A cysteine, the first of an adjacent pair in a loop near the N-terminus, marked the nanobody's site on ArsD, a bacterial metallochaperone that delivers arsenite to an efflux transporter. All structures and binding effects described here were predicted by computation, and none was measured in the laboratory.

Target sequence: MKTIEIFDPSLCCSTGVCGPSVDTDLMRIASSLDKLKKQGAIILRHNLNTEPQAYIDHPLVNEQLTKFGVDILPITVVDGEIVLTKKYPTDAQLENWTGLTI

Starting nanobody: EVQLVESGGGLVQPGGSLRLSCTASGMPSDIFIMGWYRQAPGNQRELAATINYDGIIGYADSVKGRFTISRDKNTVYLQMNSLKPEDTAVYYCHLVIFGRGVPLTDYWGQGTQVTVSS

Predicted complex (target, then binder):
Amino acid sequence: MKTIEIFDPSLCCSTGVCGPSVDTDLMRIASSLDKLKKQGAIILRHNLNTEPQAYIDHPLVNEQLTKFGVDILPITVVDGEIVLTKKYPTDAQLENWTGLTI
Amino acid sequence: EVQLVESGGGLVQPGGSLRLSCTASGMPSDIFIMGWYRQAPGNQRELAATINYDGIIGYADSVKGRFTISRDKNTVYLQMNSLKPEDTAVYYCHLVIFGRGVPLTDYWGQGTQVTVSS
Repeated sequence: MKTIEIFDPSLCCSTGVCGPSVDTDLMRIASSLDKLKKQGAIILRHNLNTEPQAYIDHPLVNEQLTKFGVDILPITVVDGEIVLTKKYPTDAQLENWTGLTI
Repeated sequence: EVQLVESGGGLVQPGGSLRLSCTASGMPSDIFIMGWYRQAPGNQRELAATINYDGIIGYADSVKGRFTISRDKNTVYLQMNSLKPEDTAVYYCHLVIFGRGVPLTDYWGQGTQVTVSS
């Protein structure tokens, strides 16, 4: 079973519905991750604004932010390795990594 | 060099108010997150409030509705109302700066004591 960590940019909430406009990709990723968690997947999400230590203390994520700045976010880490930057994973990618169906 | 100057702590009765401030200087970028963490004796340091360069705010559940964080340029303020004995802690200003070629690390103030006691 693989561990998925998503390092978000600064967000007021992870669902994308707390701002003046709706972010449909944030809504999709929040829904998809919830469905996978309910099936037993180990999924962590971090918010840059409230959990900056997670980014500072992760050598690979720290390096990406130092090199490219905040525009590199979001970052997806699977089993300790960066597999995606600048975008959220698709449902197909999530299914491939977890072996589960959304 | 990055410097943080804190002020505003002290002794206050339950139900009282205090306002903390923290000014950051020497920053190599204007993309940053500032905020306040607090640590009571015997406890781990915990987040109280944060605000970033775009004005996105976060609060710990324990302080929502009582504390208000705000920012004016490189100075952040924490207005603490309806203070309870449980709010007694050392409050640390916290700064994280971002940017291409800017080392990603954090900076901490020296801390200011807030004591809520009858």

Residues were numbered sequentially along each chain, without an antibody numbering scheme. In the starting model, the binder's CDR2 met the target loops carrying Ser10, Cys12 and Asn49. CDR3 lay against a mostly helical surface that included target Pro52, Ile56, Leu65 and Thr66, while CDR1 reached Leu48, Asn49 and Val70. Each round was compared with the parent sequence, meaning the best design up to that point.

The first round put tyrosine in place of Pro103 and alanine in place of Leu104 in the binder's CDR3, and predicted binding was essentially unchanged. Leu104 had packed against target Tyr55, Ile56, Asn62 and Leu65, whereas alanine kept only a backbone hydrogen bond to Asn62. Tyr103 gained packing on Asn62, which may have offset the loss. The parent sequence was retained.

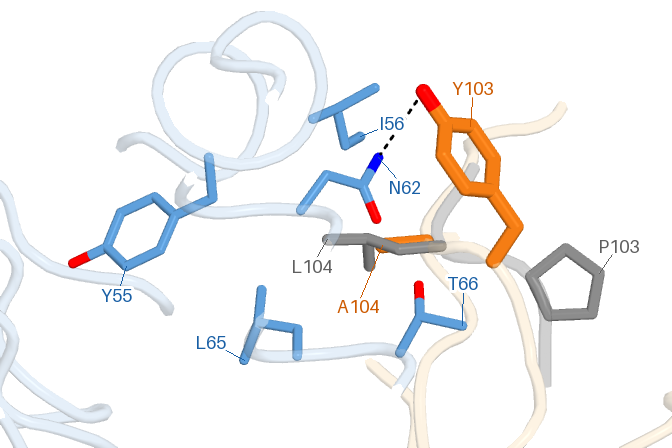
Alanine in place of binder Leu104 and tyrosine in place of Pro103, with old side chains in gray, new ones in orange, and target Tyr55, Ile56, Asn62, Leu65 and Thr66 in blue. Only one of the repeated predictions is pictured each time, with dashes for its possible hydrogen bonds; only those that persist from model to model count as bonds in the text.

With proline in place of Gly101 and serine in place of Leu104, the design ranked far lower. Gly101 had formed a backbone-to-backbone hydrogen bond with target Thr66, and this disappeared with proline, which has no amide hydrogen and restricts loop shape. Serine preserved the backbone bonds at 104 but not the packing. Since alanine had been tolerated there, the proline was the likelier cause.

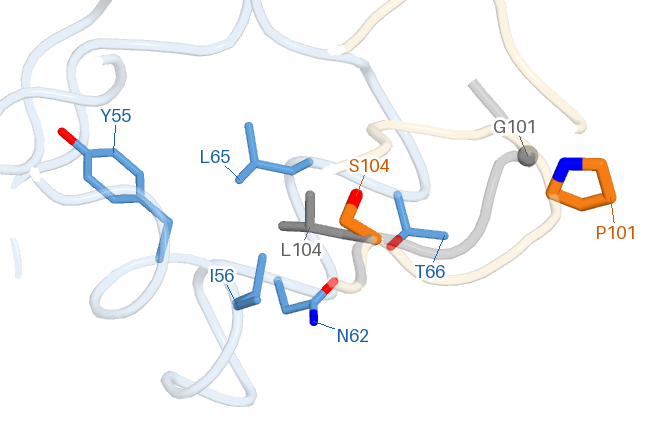
Serine in place of Leu104 and proline in place of Gly101, with target Tyr55, Ile56, Asn62, Leu65 and Thr66.

Tyrosine in place of Val102, together with tryptophan in place of Leu104, was predicted to destabilize the complex greatly. Position 102 only grazed target Thr66 in either form. Tryptophan reached target Leu48 and Val70 but gave up Tyr55, Asn62 and the backbone hydrogen bonds, suggesting that its bulk displaced the loop.

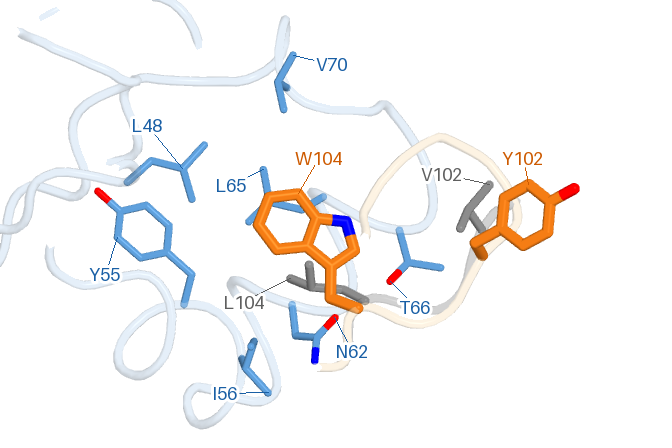
Tryptophan in place of Leu104 and tyrosine in place of Val102, with target Leu48, Tyr55, Ile56, Asn62, Leu65, Thr66 and Val70.

Round four introduced valine in place of His94 and tyrosine in place of Thr105, and predicted binding was reduced. A faint contact between binder His94 and target Pro52 vanished, while position 105 stayed at the fringe of target Ile56. These small differences did not explain the decline.

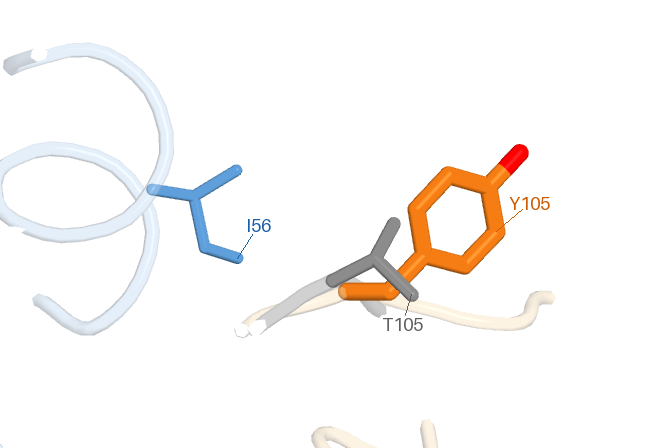
Tyrosine in place of Thr105, beside target Ile56.

Arginine in place of Tyr53 in CDR2 and serine in place of Val96 in CDR3 ranked far lower. The binder could no longer be placed with confidence, so the new contacts were unknown. Val96 had packed on target Pro52 and Ile56, a nonpolar patch probably ill suited to serine, and Tyr53 had brushed Val70.

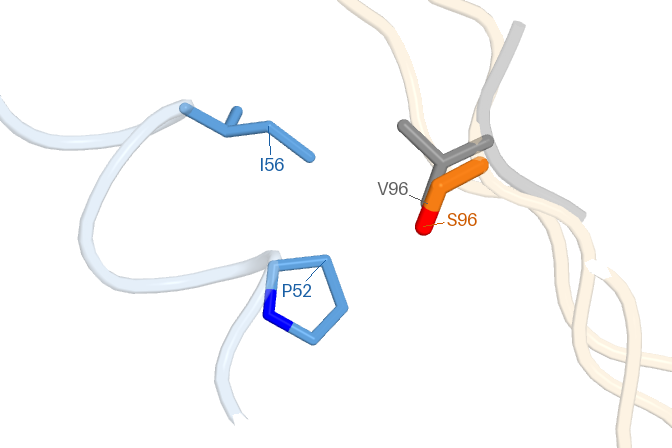
Serine in place of Val96, with target Pro52 and Ile56.

Round six placed aspartate in place of Gly58 and isoleucine in place of Asp106, and the modelled interface improved. Where CDR2 glycine had made little contact, aspartate packed on target Cys12 and hydrogen-bonded to Asn49. Ile106 extended CDR3 packing from target Ile56 to Pro52 and Gln53, plausibly suiting that largely nonpolar surface better than a carboxylate. Binder Tyr53 also engaged target Ser10, although some contacts were lost, including binder Leu47 on target Thr50. Both mutations entered the parent sequence.

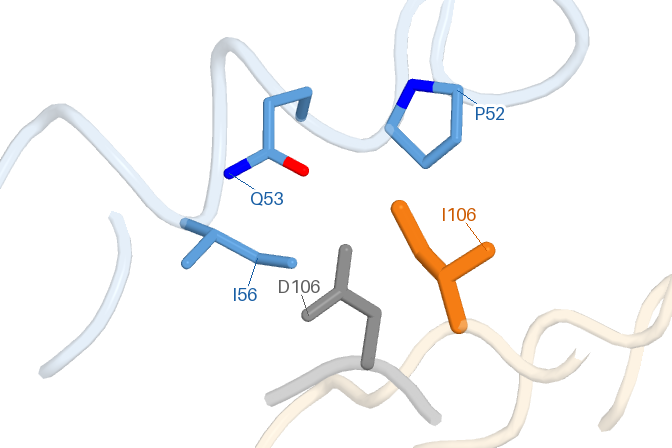
Isoleucine in place of Asp106, with target Pro52, Gln53 and Ile56.

Next came aspartate in place of Gly99 and threonine in place of Pro103, which sharply reduced predicted binding. The aspartate added charge near target Leu65, Thr66 and Gly69 without finding a partner, and threonine lost the packing on Thr66 that proline made in this parent. Binder Tyr53 also left target Ser10, and Leu104 left Leu65, so an altered CDR3 shape may have disturbed the wider interface.

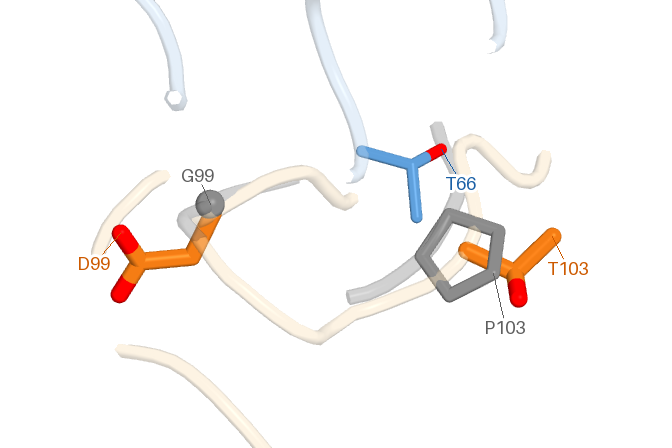
Aspartate in place of Gly99 and threonine in place of Pro103, near target Thr66.

Valine in place of binder Ile56, paired with serine in place of Arg100, ranked much lower. The shorter valine scarcely reached target Cys12, on which isoleucine had packed. Serine exchanged arginine's light contacts along target Thr66 to Gly69 for a hydrogen bond to the Lys67 backbone. That gain apparently did not make up for the losses, which included binder Pro103 on Thr66 and Leu104 on Leu65.

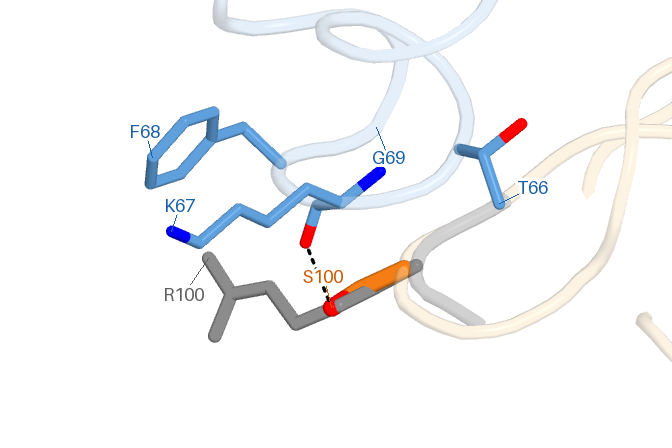
Serine in place of Arg100, with target Thr66, Lys67, Phe68 and Gly69.

In round nine, CDR2 received tyrosine in place of Thr50 and threonine in place of Tyr53, and the modelled interface deteriorated. The new tyrosine packed on target Asn49 and Thr50, replacing a hydrogen bond to Asn49, while Thr53 lost hold of Ser10 and Val70. The pose shifted, and binder Asn52 and Asp58 lost their hydrogen bonds. Either added bulk at 50 or the missing ring at 53 could have been responsible.

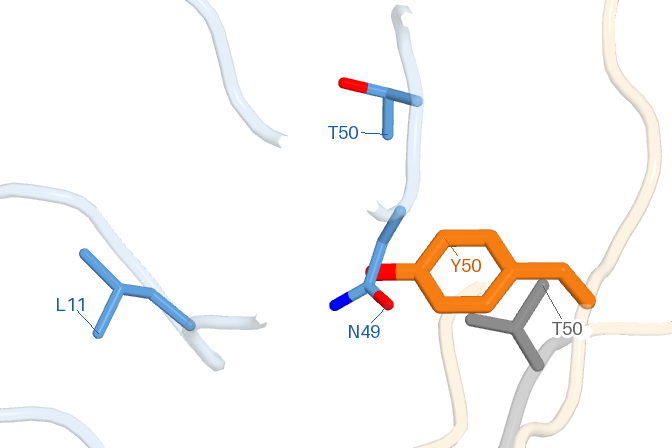
Tyrosine in place of binder Thr50, with target Leu11, Asn49 and Thr50.

Valine in place of binder Ile56 returned, now with alanine in place of Pro103, and predicted binding was reduced. This time valine still packed on target Cys12, but alanine only skimmed Thr66. As in rounds seven and eight, binder Tyr53 lost its bond to the target's Ser10 backbone and Leu104 its packing on Leu65, suggesting that these contacts were sensitive to changes elsewhere.

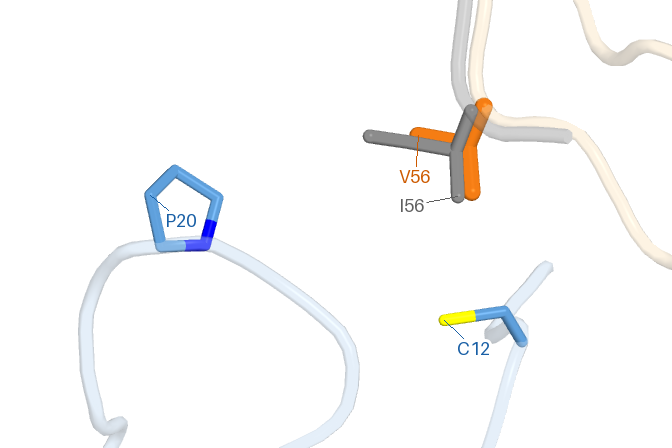
Valine in place of binder Ile56, with target Cys12 and Pro20.

Isoleucine in place of Thr50 and leucine in place of Ile56, both in the binder's CDR2, were predicted to stabilize the complex. Ile50 traded a hydrogen bond to target Asn49 for packing on it, and framework Tyr37 gained a bond to the Asn49 backbone. Leucine, which branches farther from the main chain than isoleucine, reached target Leu11 as well as Cys12. This design became the parent sequence.

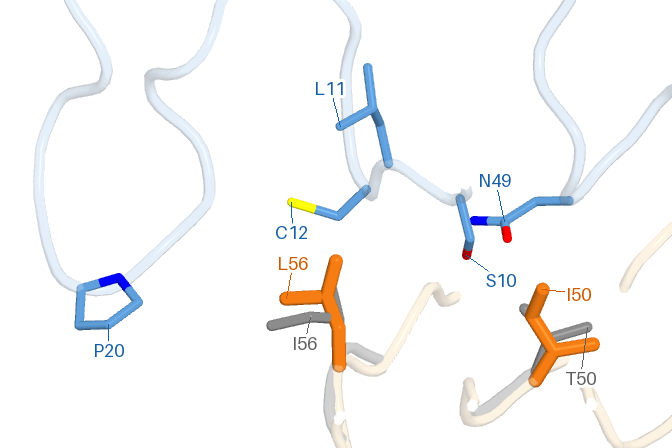
Leucine in place of binder Ile56 and isoleucine in place of binder Thr50, with target Ser10, Leu11, Cys12, Pro20 and Asn49.

Round twelve combined lysine in place of Pro28 with isoleucine in place of Leu56, and the design ranked far lower. Position 28, in CDR1, made no lasting target contact either way. The reversion at 56 forfeited target Leu11, and hydrogen bonds from binder Tyr37, Tyr53 and Asp58 disappeared. This pointed to a preference for leucine, though an indirect effect of removing the proline remained possible.

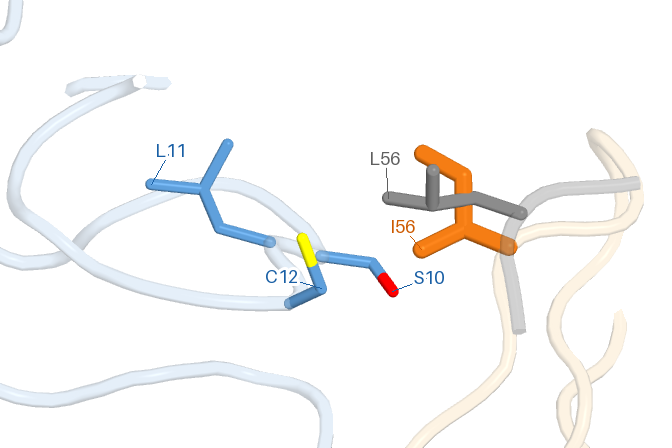
Isoleucine in place of Leu56, with target Ser10, Leu11 and Cys12.

With leucine in place of Ile50 and threonine in place of Asp58, predicted binding improved. Leu50 still packed on target Asn49, and Thr58 kept the hydrogen bond to it while packing on Cys12, a dual role that suits a side chain bearing both hydroxyl and methyl groups. At target Ser10, binder Ile33 gained packing and Asn52 a bond to the backbone. Both mutations were carried forward.

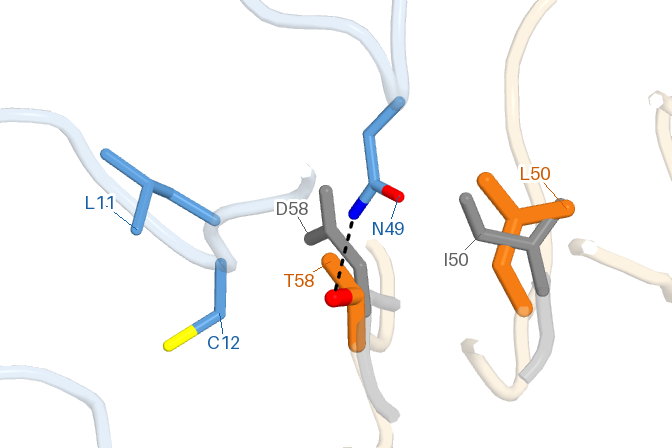
Threonine in place of Asp58 and leucine in place of Ile50, with target Leu11, Cys12 and Asn49.

Threonine in place of Leu50 and valine in place of Leu104 caused the modelled interface to deteriorate severely. Valine still packed on target Ile56 and Leu65, but threonine hardly met Asn49. Binder Ile33, Asn52 and Tyr53 also lost contacts with target Ser10. The visible damage thus lay around CDR2, hinting that the larger nonpolar residue at 50 helped to seat that loop.

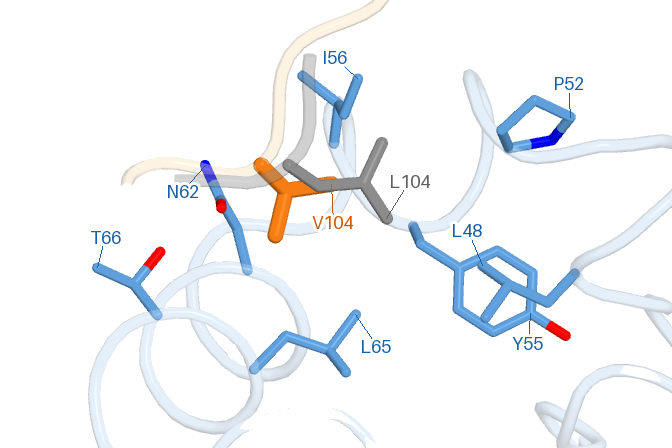
Valine in place of Leu104, with target Leu48, Pro52, Tyr55, Ile56, Asn62, Leu65 and Thr66.

Round fifteen used threonine in place of Asn52 and valine in place of Tyr53, and predicted binding fell steeply. Both original binder residues had packed on and hydrogen-bonded to target Ser10, and Tyr53 had also covered Val70. Thr52 merely brushed target Asn49, and Val53 had no stable contact. The short, branched replacements probably lacked the reach and polar geometry that this loop required.

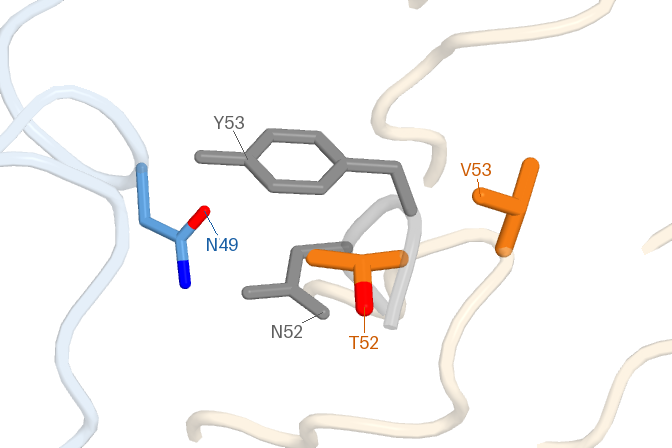
Valine in place of Tyr53 and threonine in place of Asn52, near target Asn49, with the old binder laid onto the new pose.

A design with methionine in place of Tyr53 and phenylalanine in place of Ile57 ranked far lower. Position 57 remained marginal to target Cys12. Methionine, long but without a ring or hydroxyl, retained none of tyrosine's contacts, and binder Asn52 lost its hydrogen bonds to target Ser10 despite being unchanged. Tyr53 may therefore have helped to position its neighbor.

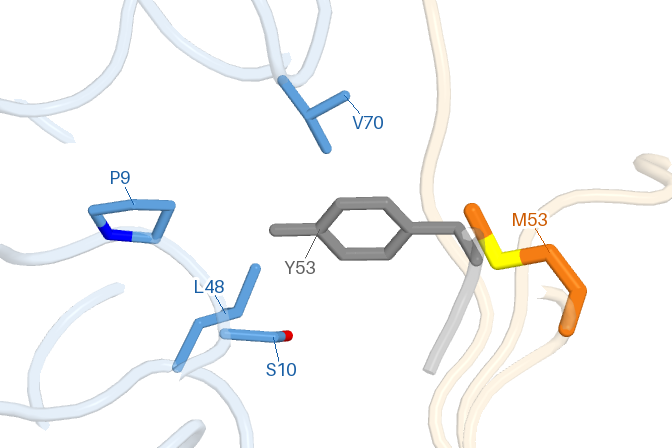
Methionine in place of Tyr53, with target Pro9, Ser10, Leu48 and Val70.

Phenylalanine in place of Leu56 and isoleucine in place of Phe98 were predicted to destabilize the complex. The ring at binder position 56 lost leucine's packing on target Leu11 and Cys12, perhaps because it fitted poorly there. In CDR3, the smaller Ile98 kept target Leu48 and Val70 but no longer spanned to Leu65. The parent sequence stood.

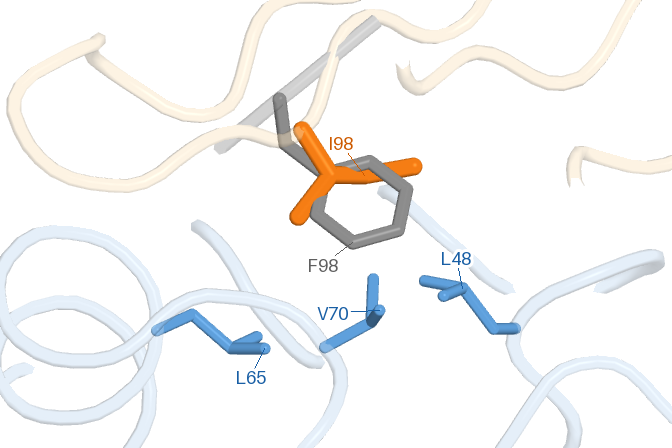
Isoleucine in place of Phe98, with target Leu48, Leu65 and Val70.

The best design overall came from round thirteen. It ranked far higher than the start, had a confidently predicted interface, and differed by carrying Leu50, Leu56, Thr58 and Ile106.

Final nanobody: EVQLVESGGGLVQPGGSLRLSCTASGMPSDIFIMGWYRQAPGNQRELAALINYDGLITYADSVKGRFTISRDKNTVYLQMNSLKPEDTAVYYCHLVIFGRGVPLTIYWGQGTQVTVSS

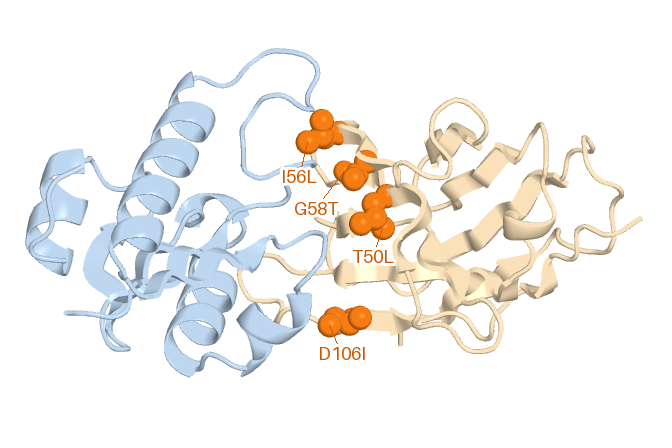
The final complex, with the target in pale blue, the binder in pale orange and side chains that differ from the start as orange spheres.

Because mutations came in pairs, the preferences at single positions remained inferences. On the target's loops, the predictions favored binder Asn52 and Tyr53 for hydrogen bonding and packing at Ser10, leucine at 56 against Leu11 and Cys12, a medium-sized aliphatic residue at 50 against Asn49, and threonine at 58 to bridge Asn49 and Cys12. Across the mostly helical surface they favored nonpolar side chains: binder Val96 and Ile106 around target Pro52, Phe98 across Leu48, Leu65 and Val70, and Leu104 on Ile56 and Leu65, with Gly101 and Pro103 meeting Thr66. Position 104 tolerated alanine when Tyr103 accompanied it. The predictions disfavored designs that replaced Tyr53, put aromatic bulk at 50, 56 or 104, shortened 56 to valine, introduced serine at 96, or exchanged the CDR3 glycines for proline or aspartate.